Q: The target is the ATP synthase delta subunit from Bacillota: MGKAAAIYAEALYGLAEEVKKENDWKEQLEALNTLWRETPEILRFFARTQVSKQDKKTVLKESLGANVDATIVNTLCLLVDKDRMALFPDMIEEYRHHYNRIHNIAEGIVYSVYPLDKTQLQNLSRDFSERRKQTVELTNRIDPTLISGIKVSLENTIIDGSMKARIANLKQELVKGSR

The starting minibinder is: GDDDEDRRAFRRLFRRLSRRFGDDDDDFDDDDIDFIFIIAKGLKRLLKKAKDKDSPFSPEMLRYFFFRFEQIARRFLRRNGFSDEDFDELLALL

Co-folded model of the target and the binder:
């Protein structure tokens, strides 16, 4: 875990609170994180010494400036100046965690053999949210070691016991149907 | 995997193109070749994402990254004697 990433994220979140854009910036940061994750050459580019810091900052300002809040772009430019761009993915995750803590949003991961579409994830998130009396945000990850069906992890640990039977029933139905 | 094969083929083409300038030595170290390879792979991924209608990314943002990565790669190569056509050939390989 990166303590430096958490410091940047909490500072950025504080600025977002001052302008009442906490969710807007969360969405922008998550889109950037997805782009970086799916195009790893972007972060590798920022690590290259063949590119001056000025060129790196120009890329950020011109590529992001119309679509991303100027404060976020300035934060990325600060990371360039400090040679800390590698922290950016961790900083985004820490921003999301901080946001969710303040808004009482439980975080969870749905493991499945095949990708779930947005509707399936939204329905599952709603079902867990109703049972917990708490907003639940689920992300999907593929686990090919599952025979079939799904596995849910909330807050990296114990799944609510009242949901265990529902998940077990779903897993059993998916195993039978996939054979 | 596939990136390893692409990188090896890219290096071979890069060195073949560099020899056309009359310099007997491989003046480019592997780090410089890898730098151009990283940009070229990034450009190809960005183009693929810009064509993906299901992509969550703004097409405008993707085009700006593409344009800037391309400018940086072409400028680096031109300073080292390569033509824009040489970069086009390298990019087409991938």
């Amino acid at each position: 875990m990166g303590k430096a990433a958490a410091i940047y994220a909490e500072a950025l979140y504080g600025l977002a609170e001052e302008v009442k854009k906490e969710n807007d910036w969360k969405e922008q940061l998550e889109a950037l994180n997805t782009l970086w994750r799916e195009t790893p050459e972007i972060l590798r580019f920022f690590a290259r010494t063949q590119v001056s810091k000025q060129d790196k900052k120009t890329v950020l300002k011109e590529s992001l400036g119309a679509n991303v809040d100027a404060t976020i772009v300035n934060t990325l430019c600060l990371l360039v100046d400090k040679d800390r761009m590698a922290l950016f993915p961790d900083m985004i995750e820490e921003y999301r965690h901080h946001y969710n803590r303040i808004h009482n949003i439980a975080e969870g991961i749905v493991y499945s053999v095949y990708p779930l579409d947005k509707t399936q994830l939204q329905n599952l998130s709603r079902d867990f949210s109703e049972r917990r009396k708490q907003t639940v945000e689920l992300t999907n990850r593929i686990d090919p070691t599952l025979i079939s069906g799904i596995k849910v992890s909330l807050e990296n640990t114990i799944i609510d016991g009242s949901m265990k039977a529902r998940i077990a029933n779903l897993k059993q139905e998916l195993v039978k149907g996939s054979r | 995997g596939d990136d390893d094969e692409d990188r090896r083929a890219f290096r071979r083409l890069f060195r073949r193109l560099s020899r056309r300038f009359g310099d007997d030595d491989d003046d480019f170290d592997d780090d410089d070749i890898d730098f151009i390879f990283i940009i070229a792979k990034g450009l190809k991924r960005l183009l693929k994402k810009a064509k993906d209608k299901d992509s969550p990314f703004s097409p405008e943002m993707l085009r700006y990254f593409f344009f800037r990565f391309e400018q940086i790669a072409r400028r680096f190569l031109r300073r080292n004697g390569f033509s824009d056509e040489d970069f086009d050939e390298l990019l087409a390989l991938l």

Where do they meet?

A: Binder helices 2 and 3 and their connecting loop cover a mostly helical site. The target offers hydrophobic L35, I42, F45, V51, V59 and L64, along with polar T39 and Q50 and charged residues including E38, E41, R44 and R48. All structures and outcomes here are computed predictions, untested by experiment.

Q: With that binder as the parent sequence, what does F65V do?

A: It is predicted to impair binding. F65, in helix 3, rests against target L35, W36, V59, S63 and L64, whereas the valine candidate has no reliable pose. Short, β-branched valine may suit this helical position poorly.

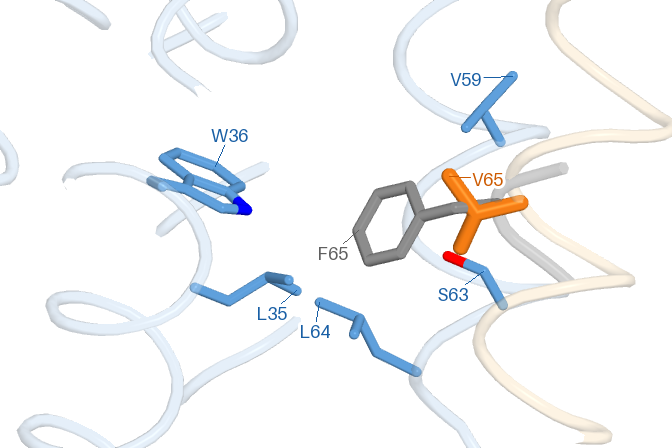
F65V beside target L35, W36, V59, S63 and L64, with the old side chain gray, the new one orange and target residues blue. In every panel, a dashed line is a polar contact in that particular model; only those that persist from model to model count as bonds in the text.

Q: What about D3E with R45A?

A: Predicted affinity increases, and this candidate becomes the parent sequence. In helix 1, the longer E3 reaches a salt bridge with target R44, where D3 has no steady contact. In helix 2, alanine gives up arginine's salt bridge to target E41 and only grazes target T39 and E41. The new bridge may outweigh the lost one, but neither edit is tried alone.

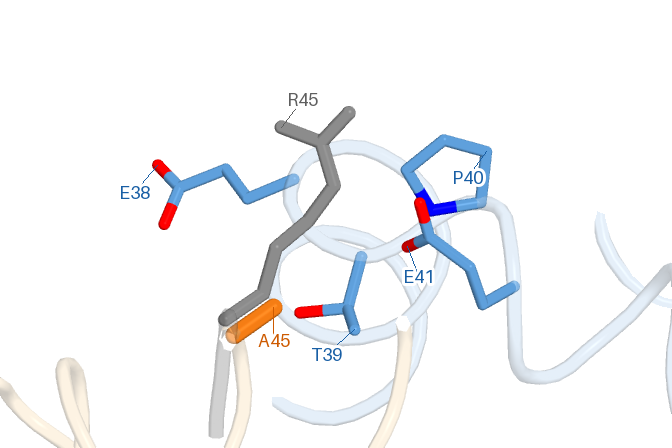
R45A near target T39 and E41.

Q: How does R68L fare?

A: It is disfavored by the calculation. Both side chains contact target V59 from helix 3, so packing there explains little. Arginine's charge may suit nearby target E62, its salt-bridge partner in the starting model.

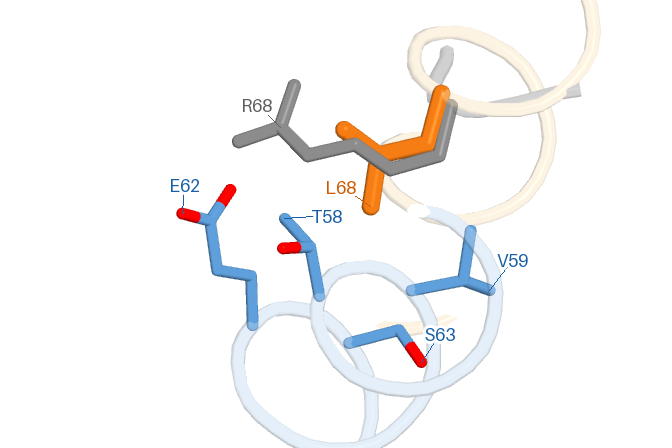
R68L beside target V59, E62 and S63.

Q: And L46Q?

A: This candidate is predicted to bind far worse. L46, in helix 2, lies against target T39, and with glutamine the binder cannot be placed confidently. A polar amide may disturb packing at the interface or within the binder.

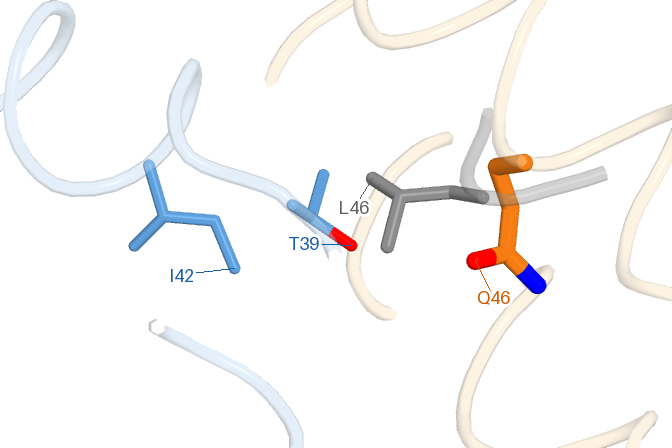
L46Q near target T39 and I42.

Q: What happens with F35L, M61S and R75H together?

A: Predicted affinity decreases sharply. In helix 2, leucine keeps phenylalanine's contacts with target R48 and V51 but loses target Q50, as do the side-chain hydrogen bonds from binder D31 and D32. In helix 3, serine trades packing against target L64 for a hydrogen bond to target N67, and histidine loses the salt bridge to target D55. Any of these could contribute.

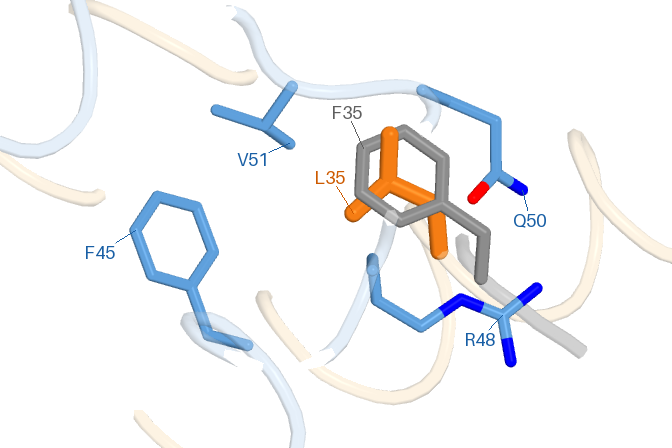
F35L among target F45, R48, Q50 and V51.

Q: What about F35S alone?

A: It is strongly disfavored by the calculation. The ring spanning target R48, Q50 and V51 is gone, and no dependable pose emerges. Small, polar serine probably cannot cover this target loop.

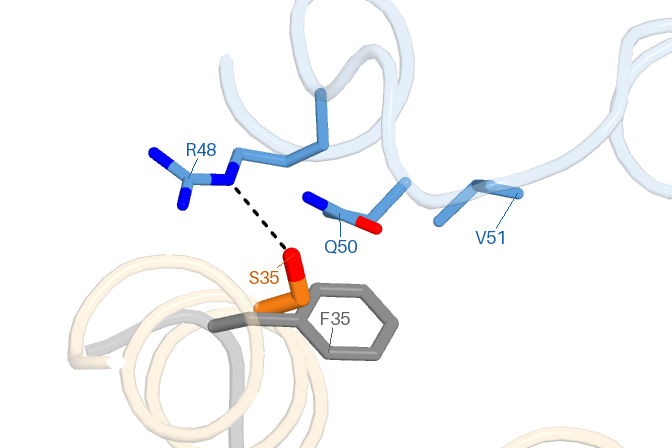
F35S beside target R48, Q50 and V51.

Q: How do R7Y, D32Y and F57Q fare?

A: Together they are predicted to impair binding greatly. Y7 removes a positive charge close to target R44, but Y32 loses aspartate's hydrogen bond to target Q50. In the binder loop, F57 meets target A31, T34 and L35; glutamine keeps the L35 contact and hydrogen-bonds to the A31 backbone. The losses may outweigh any relief from repulsion.

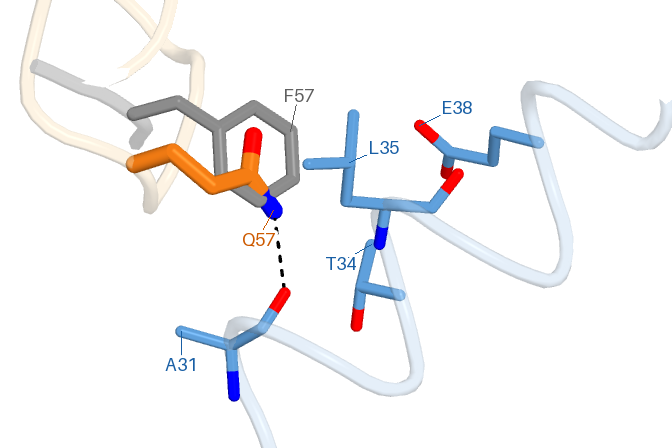
F57Q near target A31, T34, L35 and E38.

Q: What does K49H do?

A: It is predicted to improve binding, so it joins the parent sequence. Lysine, in helix 2, lies against target L35 and forms a salt bridge with target E38. Histidine instead hydrogen-bonds to target T39, while binder M61 replaces binder L62 against target L35. A compact polar ring may fit here better than a long, flexible cation.

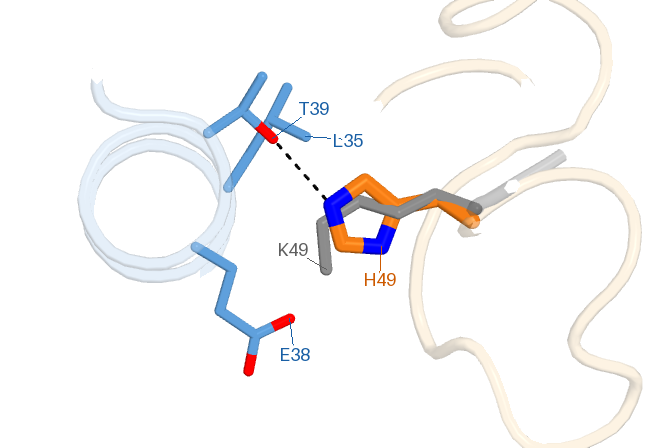
K49H beside target L35, E38 and T39.

Q: And D31F, D32S and H49Y?

A: Predicted affinity decreases steeply. The edits remove the carboxylates that engage target R48 and Q50, plus the histidine that bonds to target T39. Losing these polar partners is a plausible cause, though the candidate has no trustworthy pose to inspect.

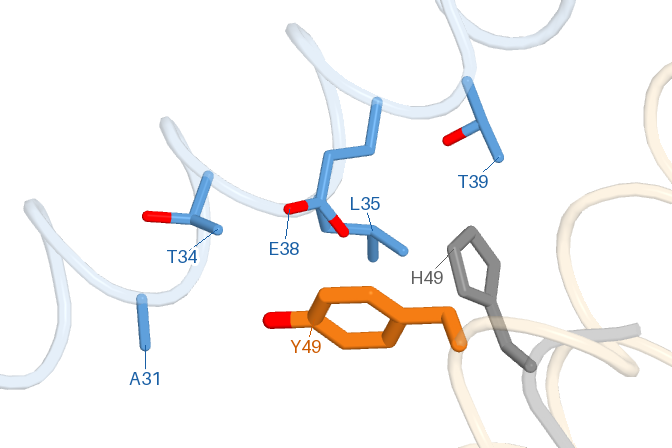
H49Y near target L35, E38 and T39.

Q: What about D31N?

A: Predicted affinity is essentially unchanged, and the parent sequence keeps D31. Asparagine preserves the backbone hydrogen bonds with target R48 and Q50, replaces the R48 salt bridge with a hydrogen bond, and drops the other bond to Q50. Hydrogen bonding may matter more than charge at this spot in helix 2.

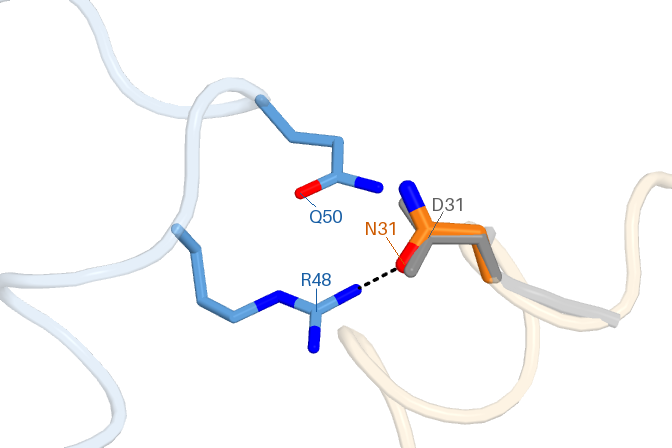
D31N beside target R48 and Q50.

Q: What comes of R68K, F69V and I72R?

A: The candidate is predicted to bind much worse. In the parent sequence, R68 pairs with target E62, F69 contacts target I42 and F45, and I72 contacts target F45 and V51. The new pose is uncertain, but shrinking one hydrophobic side chain and charging another probably suits this nonpolar patch badly.

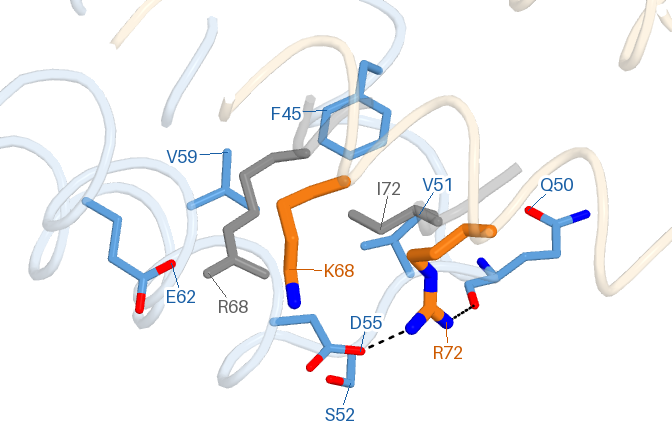
I72R and R68K near target F45, V51, D55, V59 and E62.

Q: How about D32L with M61T?

A: The pair is heavily disfavored by the calculation. Leucine cannot make aspartate's hydrogen bond to target Q50, and threonine may be too short to follow methionine to target L35 and L64. No reliable pose results, and the two effects cannot be separated.

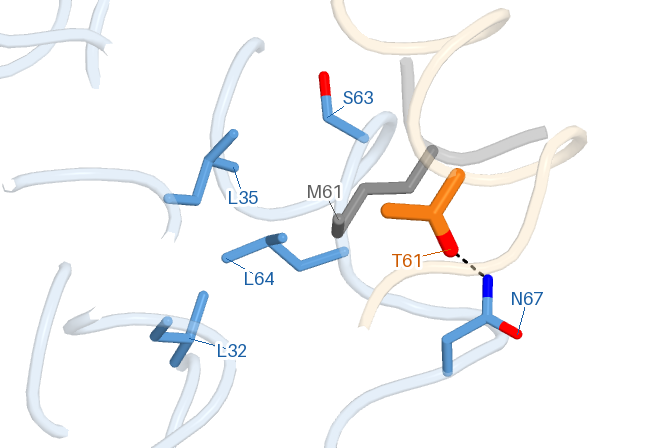
M61T near target L35, L64 and N67.

Q: And H49P?

A: It is predicted to impair binding severely. Proline cannot supply histidine's hydrogen bond to target T39, and the binder's placement becomes uncertain. Lacking a backbone amide hydrogen, proline may also distort helix 2.

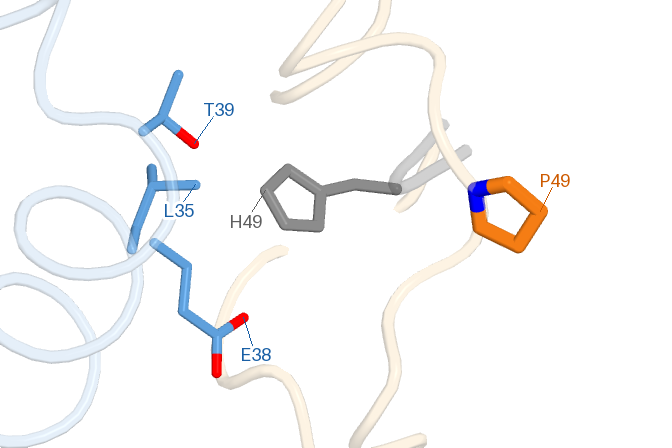
H49P laid onto the parent sequence's pose, beside target L35, E38 and T39.

Q: What do H49M and Y64K do?

A: Predicted affinity decreases. Methionine touches target L35 and E38 but lacks the hydrogen bond to target T39. In helix 3, lysine retains tyrosine's contact with target S63 while losing target E62. Either edit could be responsible.

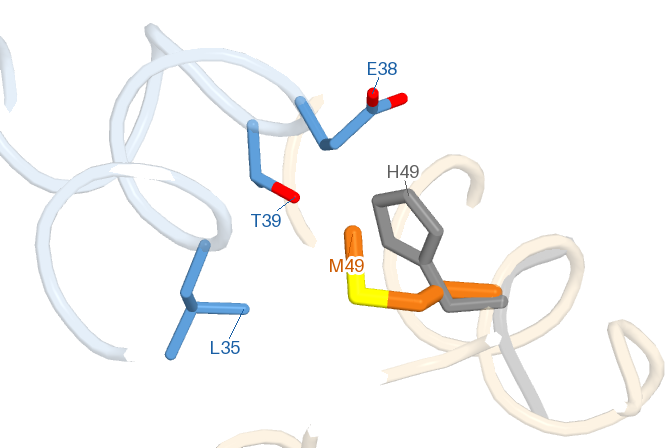
H49M beside target L35, E38 and T39.

Q: What about A45K, F57H and F65L?

A: This candidate is favored by the calculation and becomes the parent sequence. K45 restores packing against target T39 and E41, including the E41 salt bridge. H57 keeps phenylalanine's contacts with target T34 and L35 and adds a hydrogen bond to target E38. L65 covers less than phenylalanine, touching only target S63. The polar gains may compensate, though no single edit can take the credit.

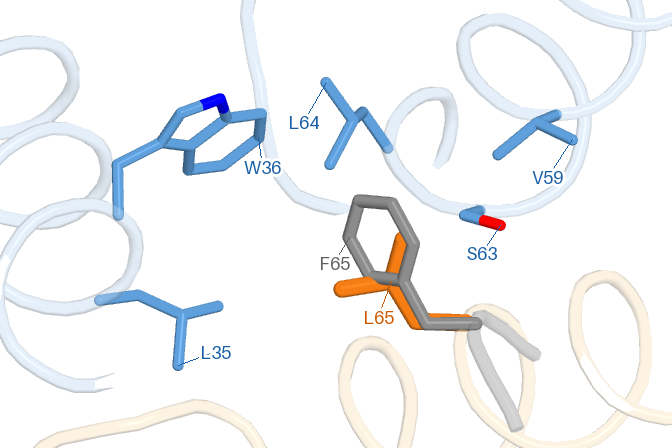
F65L near target L35, W36, V59, S63 and L64.

Q: How do D34E and F35W fare?

A: They are predicted to impair binding substantially. Binder E34 gains a salt bridge to target R44, and tryptophan keeps phenylalanine's partners, target R48, Q50 and V51. However, binder D32 and F76 both lose target Q50. The larger ring may displace its neighbors, although the glutamate could also contribute.

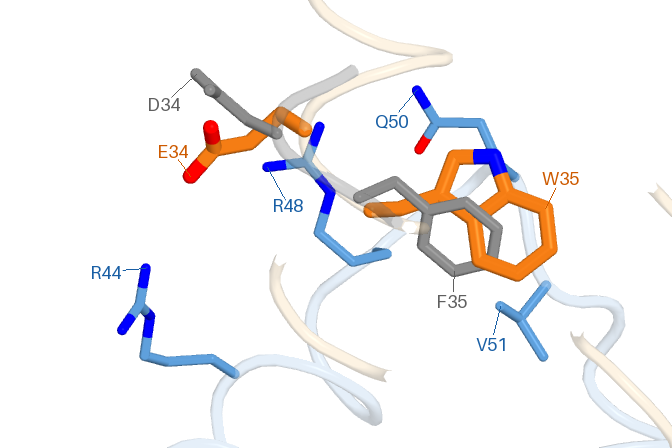
F35W and D34E beside target R44, R48, Q50 and V51.

Q: And L46W with H57E?

A: Predicted affinity decreases markedly. Binder L46 only brushes target L35, while H57 hydrogen-bonds to target E38, and the edited binder has no convincing pose. Glutamate may repel target E38, and tryptophan may crowd its surroundings.

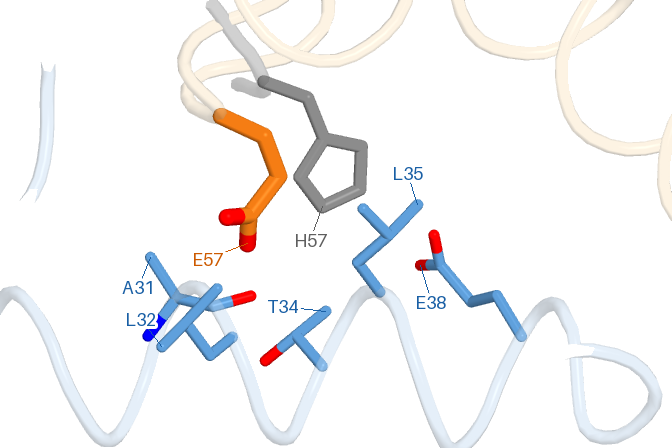
H57E laid onto the parent sequence's pose, near target T34, L35 and E38.

Q: Which candidate is best overall?

A: The one carrying D3E, R45K (by way of alanine), K49H, F57H and F65L. It has a confidently modelled interface and is predicted to bind far better than the start.

Its sequence is: GDEDEDRRAFRRLFRRLSRRFGDDDDDFDDDDIDFIFIIAKGLKKLLKHAKDKDSPHSPEMLRYLFFRFEQIARRFLRRNGFSDEDFDELLALL

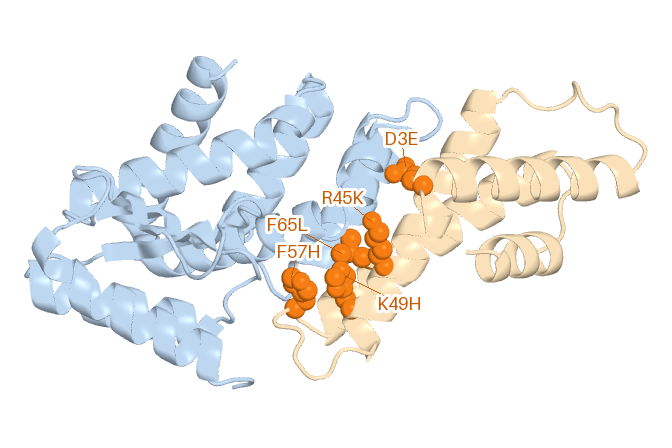
The final complex, with the target pale blue, the binder pale orange and side chains that differ from the start as orange spheres.

Q: What does this target want from a binder?

A: The predictions favor a hydrophobic center with well-matched polar edges. Binder F35 covers the target loop at R48, Q50 and V51, while binder I39, F69 and I72 gather around target F45. Binder positions 31 and 32 offer that loop small hydrogen-bonding side chains, with aspartate or asparagine serving at 31.

Toward the edges, the favored binder has H49 for target T39, H57 for target E38, K45 for target E41 and E3 for target R44. Of these, only H49 is supported by single edits.

The calculation disfavors serine at binder position 35, glutamine at 46, proline at 49, valine at 65 and leucine at 68, although leucine at 65 is accepted alongside other edits. Combined edits also suggest, less firmly, that one should avoid resizing binder F35, replacing binder D32, shortening binder M61 or putting charge into the hydrophobic center.